Target, a redoxin domain-containing protein from Arcobacteraceae: MVNFWATWCPICALEEQNIENLSKDFEVITIATQSGSNEEIEKYLKDKNLSFKVVNDEYGLLSTEFNVKAFPTTFIYDKNKNLKFTEVGYTSTFGLKLRLLWSSF

Starting binder, an 89-residue minibinder: DSASLQLASLKSDMELIEEFRKLLKKGKIKDPKYIVNELIKIFNDEDDDDDDDDDDDDESDEDLLKKLDKLHDKMEKKFKKLEKKAKKQ

Predicted complex (target, then binder):
Amino acid sequence: MVNFWATWCPICALEEQNIENLSKDFEVITIATQSGSNEEIEKYLKDKNLSFKVVNDEYGLLSTEFNVKAFPTTFIYDKNKNLKFTEVGYTSTFGLKLRLLWSSF
Amino acid sequence: DSASLQLASLKSDMELIEEFRKLLKKGKIKDPKYIVNELIKIFNDEDDDDDDDDDDDDESDEDLLKKLDKLHDKMEKKFKKLEKKAKKQ
Repeated sequence: MVNFWATWCPICALEEQNIENLSKDFEVITIATQSGSNEEIEKYLKDKNLSFKVVNDEYGLLSTEFNVKAFPTTFIYDKNKNLKFTEVGYTSTFGLKLRLLWSSF
Repeated sequence: DSASLQLASLKSDMELIEEFRKLLKKGKIKDPKYIVNELIKIFNDEDDDDDDDDDDDDESDEDLLKKLDKLHDKMEKKFKKLEKKAKKQ
């Protein structure tokens, strides 16, 4: 699962604990877009007690490459790396797990 | 508005559960027992409902369809609760 977020995104803040919980049981990679330096992102995660993996997309190059136009955006792939779901906006822990389990077929 | 966001998310989840049920009826799901039981566990963990489900080792498709119907009923109850919250805002 790949999740695009930003520190300035209020909907992303509502979802961040859902992503943290999910990262304990599934392979989760998050991409922080235009949210500052690596140090600023690390401070954000520490202040919120978040431990999920973050790739820094400081200048929005990855978000542009993936055609991400709104945050948060979550891409869910099957085990063969085929894209199964694209979720834009808030999704609960249940909703994300439902789609991950669906994609495991 | 948190309630409105949760309503849209839950509606999408309920639609996906209905699609899963259709595939199960057609016999197109390779290991439906594990997936159905995991979905029920995950939903119960997220929800504050006091729910004492019997976790039998049921292997029939008919028993799994009943479990999905119960899950859908619980999701519908949560949807109605969120609708009330959205109206109060």

All structures and binding changes described here were predicted by computation, and none was checked by measurement.

## Candidate 1: S2F

The S2F variant's predicted grip on the target was tighter than the starting binder's. Ser2, in the binder's first helix, had made no steady contact, whereas Phe2 packed against the target's Leu14 and Tyr90. Covering that hydrophobic surface probably outweighed the loss of a hydrogen bond from binder Glu46 to the backbone of target Phe94. S2F became the incumbent.

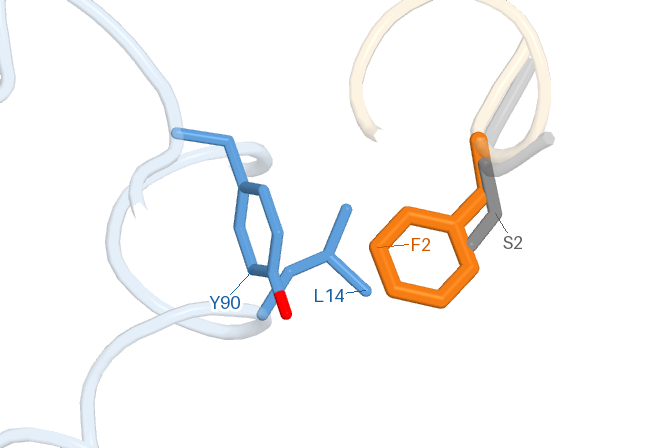
S2F beside target Leu14 and Tyr90, with the old side chain gray, the new one orange and target residues blue. In every panel, a dashed line is a polar contact in that particular model; only those that persist from model to model count as bonds in the text.

## Candidate 2: D13N

D13N was expected to lower affinity. Asp13, in helix 1, had formed a salt bridge with target Arg99 and lain against Phe94 and Leu98. The neutral amide kept Phe94, lost Leu98 and offered Arg99 only a hydrogen bond. Binder Glu46 gained contacts with target Ser92 and Phe94, but these apparently did not make up for the missing negative charge. The incumbent stayed.

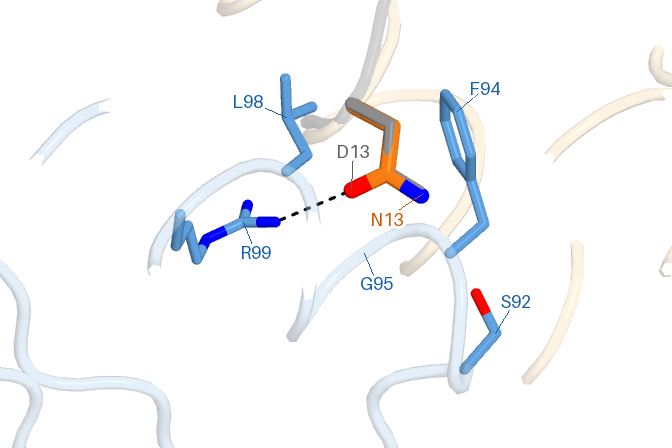
D13N with target Ser92, Phe94, Leu98 and Arg99.

## Candidate 3: F20M+D31V

In terms of predicted binding, F20M+D31V improved on the incumbent. Met20, in helix 1, touched target Trp102 and Phe105 just as Phe20 had. In the binder's loop, Asp31 had had no steady partner, while Val31 reached Phe105. A nonpolar side chain suits that aromatic ring better than a carboxylate does, but neither substitution was tested alone. Both were carried forward.

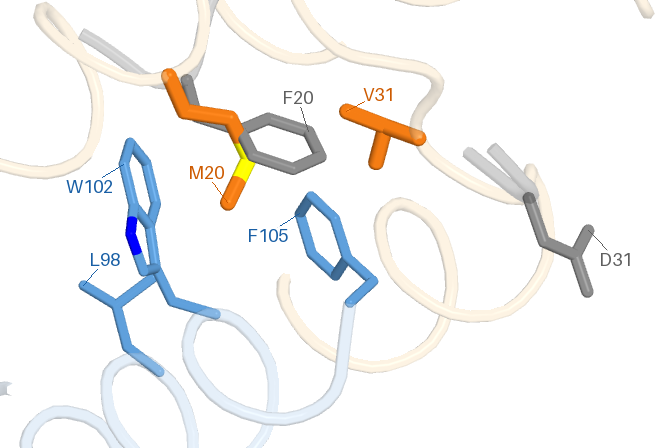
F20M+D31V near target Leu98, Trp102 and Phe105.

## Candidate 4: M75F

The computed effect of M75F on binding was strongly negative. Met75, in helix 3, rested against target Phe94, and so did Phe75, while binder Ile29 lost touch with target Phe105. These contacts hardly explained so large a drop; a rigid ring may have fitted poorly where flexible methionine could adapt. Met75 was retained.

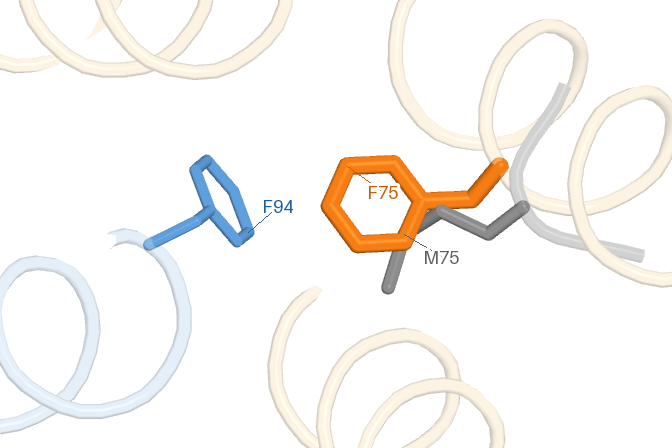
M75F beside target Phe94.

## Candidate 5: M75K

For M75K, predicted binding was far weaker than the incumbent's. The complex could not be modelled reliably, so no new contacts could be read. Lysine is about as long and flexible as methionine, but its charged tip would be costly to bury beside target Phe94. The position seemed to need a side chain both pliable and nonpolar, and Met75 stayed.

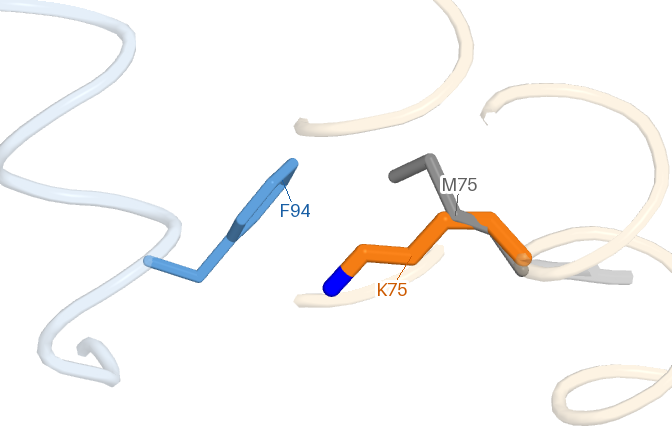
M75K with target Phe94.

## Candidate 6: D13N

D13N, now made on the incumbent carrying F20M+D31V, was predicted to weaken the interaction. This time Asn13 kept both target Phe94 and Leu98, but the salt bridge to Arg99 again became a hydrogen bond, and binder Ile29 came away from target Phe105. A second setback, with local packing preserved, pointed to the lost charge. The substitution was dropped.

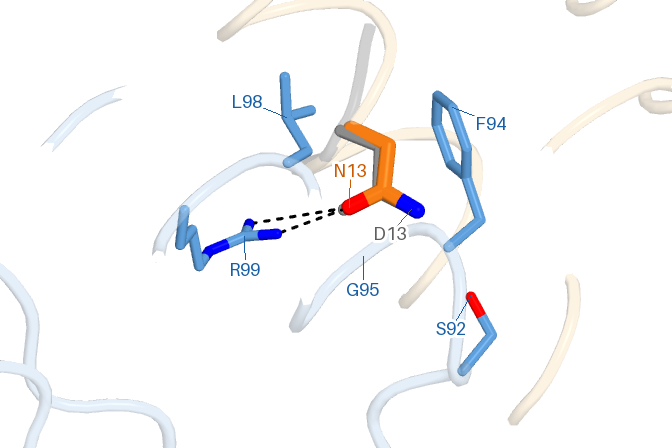
D13N among target Phe94, Gly95, Leu98 and Arg99.

## Candidate 7: L5R+S9A

The L5R+S9A variant's modelled hold on the target was looser than the incumbent's. In helix 1, Leu5 had packed against target Ile11 and Tyr90, and Ser9 had grazed Tyr90, Thr91 and Ser92. Neither replacement made steady contact. Binder Phe2 also lost target Leu14 and Tyr90, and Ile35 lost Phe105. Binder Glu38 and Ile42 gained packing on target Lys97 and Thr93, respectively, though Glu38 also neared the like-charged target Asp25. The start of helix 1 seemed to have lost its hydrophobic anchor, and the pair was discarded.

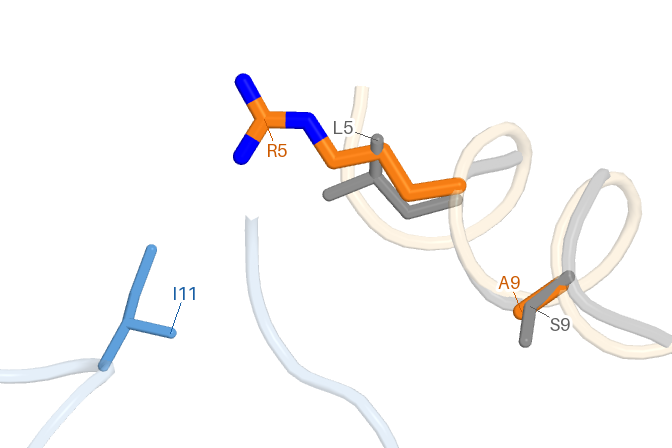
L5R+S9A near target Ile11, with the old binder laid onto the new pose.

## Candidate 8: D13P

D13P was expected to lower affinity sharply, and it gave no trustworthy model of the complex. Proline removed the charge that had paired with target Arg99. Lacking a backbone amide hydrogen, it probably also distorted helix 1 in the middle of its binding face. The incumbent was unchanged.

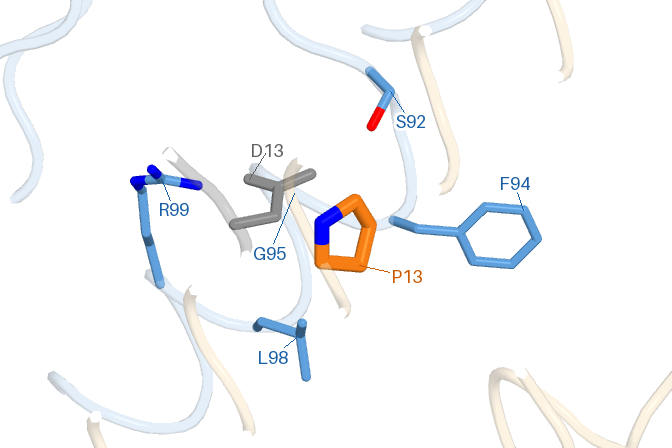
D13P with target Phe94, Leu98 and Arg99.

## Candidate 9: I42T

For predicted binding, I42T was a step forward. Ile42, in helix 2, had lain against target Phe94 and Lys97. Thr42 kept both, touched Thr93 and formed a hydrogen bond with Lys97. Elsewhere, binder Glu38 gained target Leu101 and Asp13 lost Leu98. Threonine's methyl and hydroxyl groups seemed well matched to a spot between an aromatic ring and a charged amine. I42T joined the incumbent.

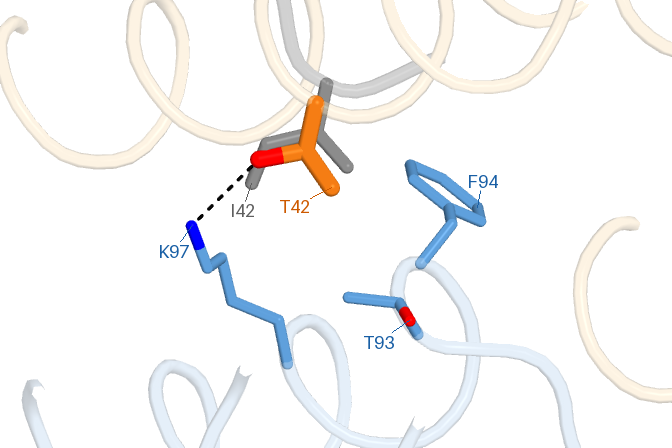
I42T beside target Thr93, Phe94 and Lys97.

## Candidate 10: A3L

The effect of A3L on modelled binding was positive. Neither Ala3 nor Leu3, near the start of helix 1, steadily touched the target, and the only new contact was between binder Ser9 and target Tyr90. Any benefit was presumably indirect, since the contacts did little to explain it. A3L was kept.

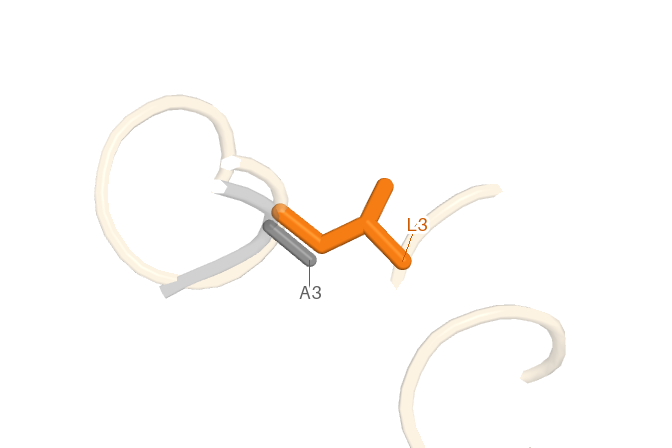
A3L, with no target residue close enough to be drawn.

## Candidate 11: Y34D+L39A

With Y34D+L39A, computed binding was weaker than the incumbent's. In helix 2, Tyr34 had only brushed target Ser104, and Asp34 made no steady contact. Leu39 had nestled against target Phe94, Leu98 and Leu101, which the short Ala39 scarcely reached. A gap over this hydrophobic patch was a plausible cause, although the two effects were not separated. Neither substitution was adopted.

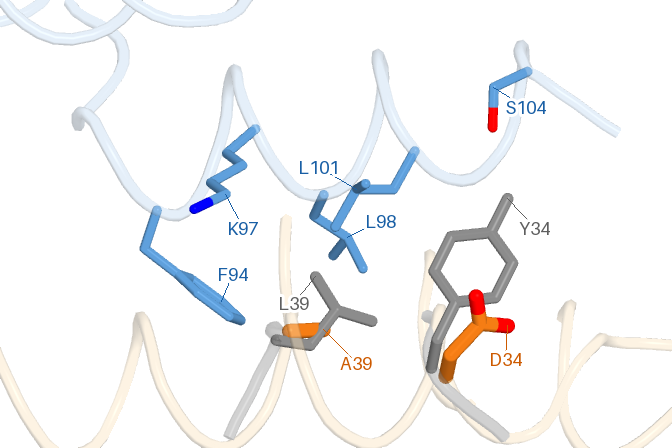
Y34D+L39A with target Phe94, Leu98, Leu101 and Ser104.

## Candidate 12: E19A+E38D

E19A+E38D was predicted to weaken the interaction. Ala19, in helix 1, still touched target Trp102, as Glu19 had. Asp38, in helix 2, kept the salt bridge to target Lys97 but lost Glu38's packing against Lys97 and Leu101, suggesting that length mattered as well as charge. Binder Leu5 and Ser9 also left target Tyr90, and Pro32 left Phe105, while Ile17, Leu39 and Thr42 gained contacts around target Thr93, Phe94 and Lys97. The cost could not be assigned to either substitution, and both glutamates stayed.

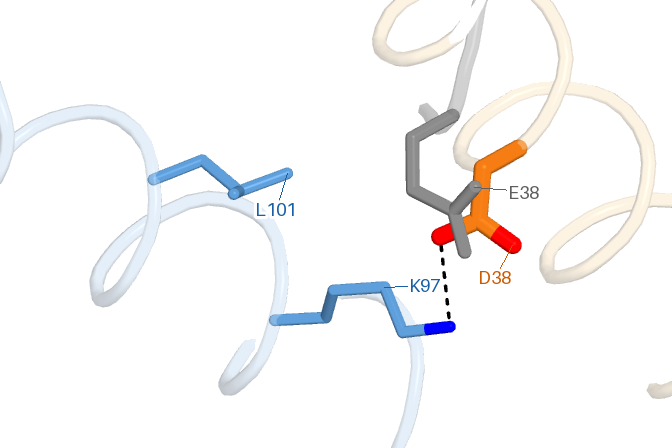
E38D beside target Lys97 and Leu101.

## Candidate 13: D13E

The D13E variant's predicted grip was about as tight as before. The longer Glu13 kept target Phe94 but gave up the Arg99 salt bridge, instead packing against Gly95 and hydrogen bonding to its backbone and to Ser92. A carboxylate here could apparently find equally useful partners in more than one way. With nothing gained, Asp13 remained.

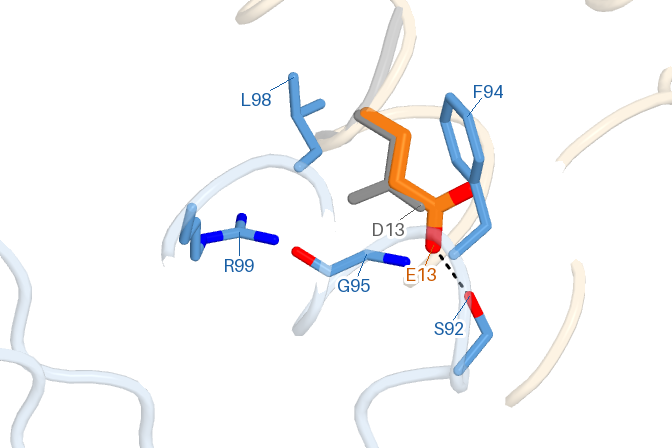
D13E with target Ser92, Phe94, Gly95 and Arg99.

## Candidate 14: T42V

T42V was expected to reduce affinity. Valine has nearly threonine's shape and preserved the packing against target Phe94 and Lys97, but it could not hydrogen bond to Lys97. Since both isoleucine and valine fared worse than threonine, the hydroxyl was the likely advantage. Thr42 was retained.

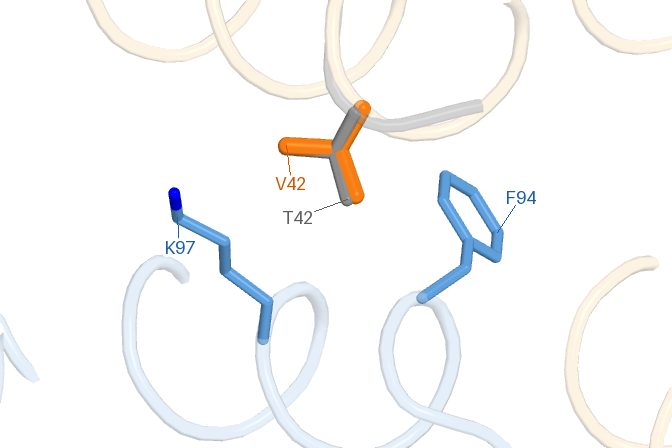
T42V beside target Phe94 and Lys97.

## Candidate 15: S9D

In terms of predicted binding, S9D was neither a gain nor a loss. Ser9 had touched target Tyr90 and hydrogen bonded to the backbone of Ser92. Asp9 kept these contacts, packed against Thr91 and Ser92, and added a hydrogen bond to the Ser92 side chain. Binder Asp13 also regained target Leu98. The cost of stripping water from a carboxylate may have cancelled these additions, and the incumbent stood.

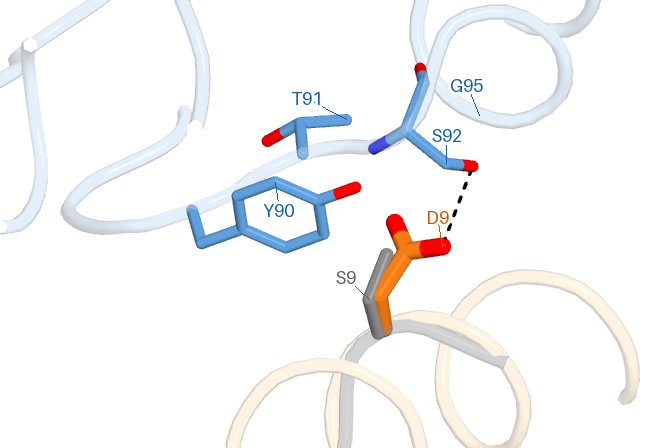
S9D along target Tyr90, Thr91 and Ser92.

## Candidate 16: L16W

The modelled effect of L16W on binding was strongly negative. Leu16, in helix 1, had sat among target Phe85, Leu98, Arg99 and Trp102. Trp16 kept only Phe85 and Trp102. The indole was probably too bulky to settle into the space that leucine filled, so Leu16 stayed.

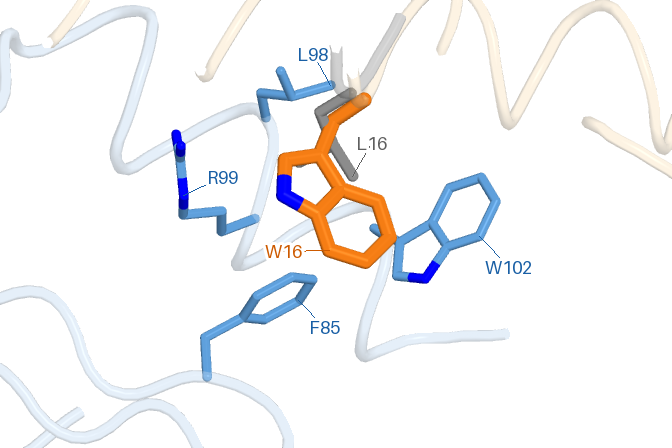
L16W among target Phe85, Leu98, Arg99 and Trp102.

## Candidate 17: L16F+K30R

For L16F+K30R, predicted binding fell below the incumbent's. Phe16 kept target Phe85, Leu98 and Trp102 but lost Arg99. In the binder's loop, Arg30 merely skimmed target Phe105, as Lys30 had. Binder Ile29 gained contact with target Trp102 while Glu19 lost it. The result was consistent with a poor fit for aromatic rings at position 16, though K30R could have contributed. Neither was kept.

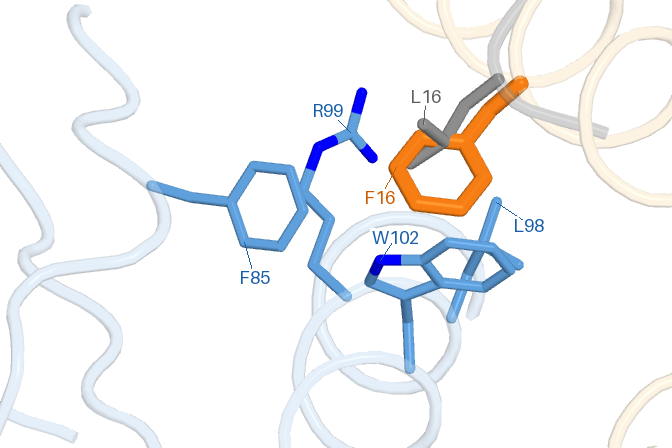
L16F among target Phe85, Leu98, Arg99 and Trp102.

## Candidate 18: F2L+D13R

F2L+D13R was predicted to weaken the interaction severely, and no dependable binding arrangement emerged. Leu2 replaced the ring that had covered target Leu14 and Tyr90, while Arg13 put a positive charge where aspartate had paired with target Arg99. Repulsion would fit the preference for an acid at position 13, but the share due to F2L was unknown. The incumbent was unchanged.

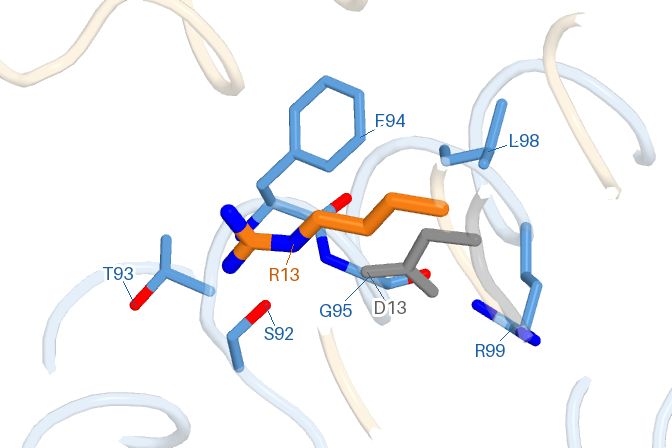
D13R near target Ser92, Phe94 and Arg99, with the variant laid onto the earlier design's pose.

## Candidate 19: S9D+I35V

The S9D+I35V variant's computed grip on the target was tighter than the incumbent's. Asp9 again lay along target Tyr90, Thr91 and Ser92, hydrogen bonding to the backbone and side chain of Ser92. Val35, in helix 2, touched target Leu101 and Phe105 just as Ile35 had. Because S9D alone had been neutral on the same incumbent, the gain seemed to require I35V, by itself or with Asp9, though the contacts did not show why. Both were carried forward.

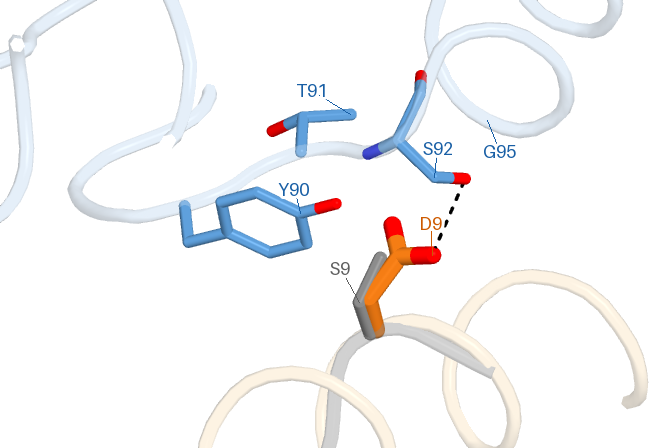
S9D with target Tyr90, Thr91, Ser92 and Gly95.

## The resulting design

Candidate 19 was the best design overall. It carried S2F+A3L+S9D+F20M+D31V+I35V+I42T, had a confidently modelled interface, and was predicted to bind far better than the starting binder.

Final binder: DFLSLQLADLKSDMELIEEMRKLLKKGKIKVPKYVVNELIKTFNDEDDDDDDDDDDDDESDEDLLKKLDKLHDKMEKKFKKLEKKAKKQ

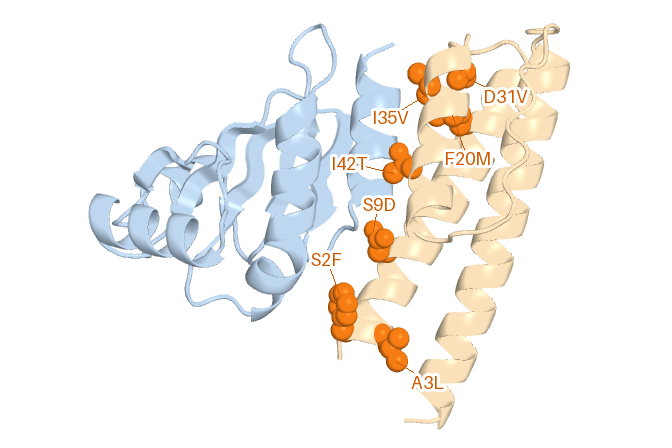
The whole final complex, with the target pale blue, the binder pale orange and side chains that differ from the start shown as orange spheres.

## What the target asks of a binder

The predictions favored well-fitted nonpolar side chains along the target helix bearing Phe94, Leu98, Leu101 and Trp102. On the binder, that meant leucine at 16 and 39 and methionine at 75, with Ile17, Leu23 and Phe43 completing the surface, although those were never varied. The best design covered target Phe105 with Met20, Val31, Pro32 and Val35. At the other end, Phe2 and Leu5 covered target Ile11, Leu14 and Tyr90, and Leu3 helped without steady contact.

Among polar positions, the predictions favored an acid at binder position 13, near target Arg99 and Ser92, and threonine at 42 to hydrogen bond with target Lys97. Glu38 both paired with and packed against that lysine. Position 9 accepted serine or aspartate facing target Ser92.

The predictions disfavored tryptophan at 16, phenylalanine or lysine at 75, asparagine or proline at 13, and a purely nonpolar residue at 42. Less certainly, because they were tried only in pairs, they also argued against arginine at 5 or 13, phenylalanine at 16, and shorter side chains at 38 or 39.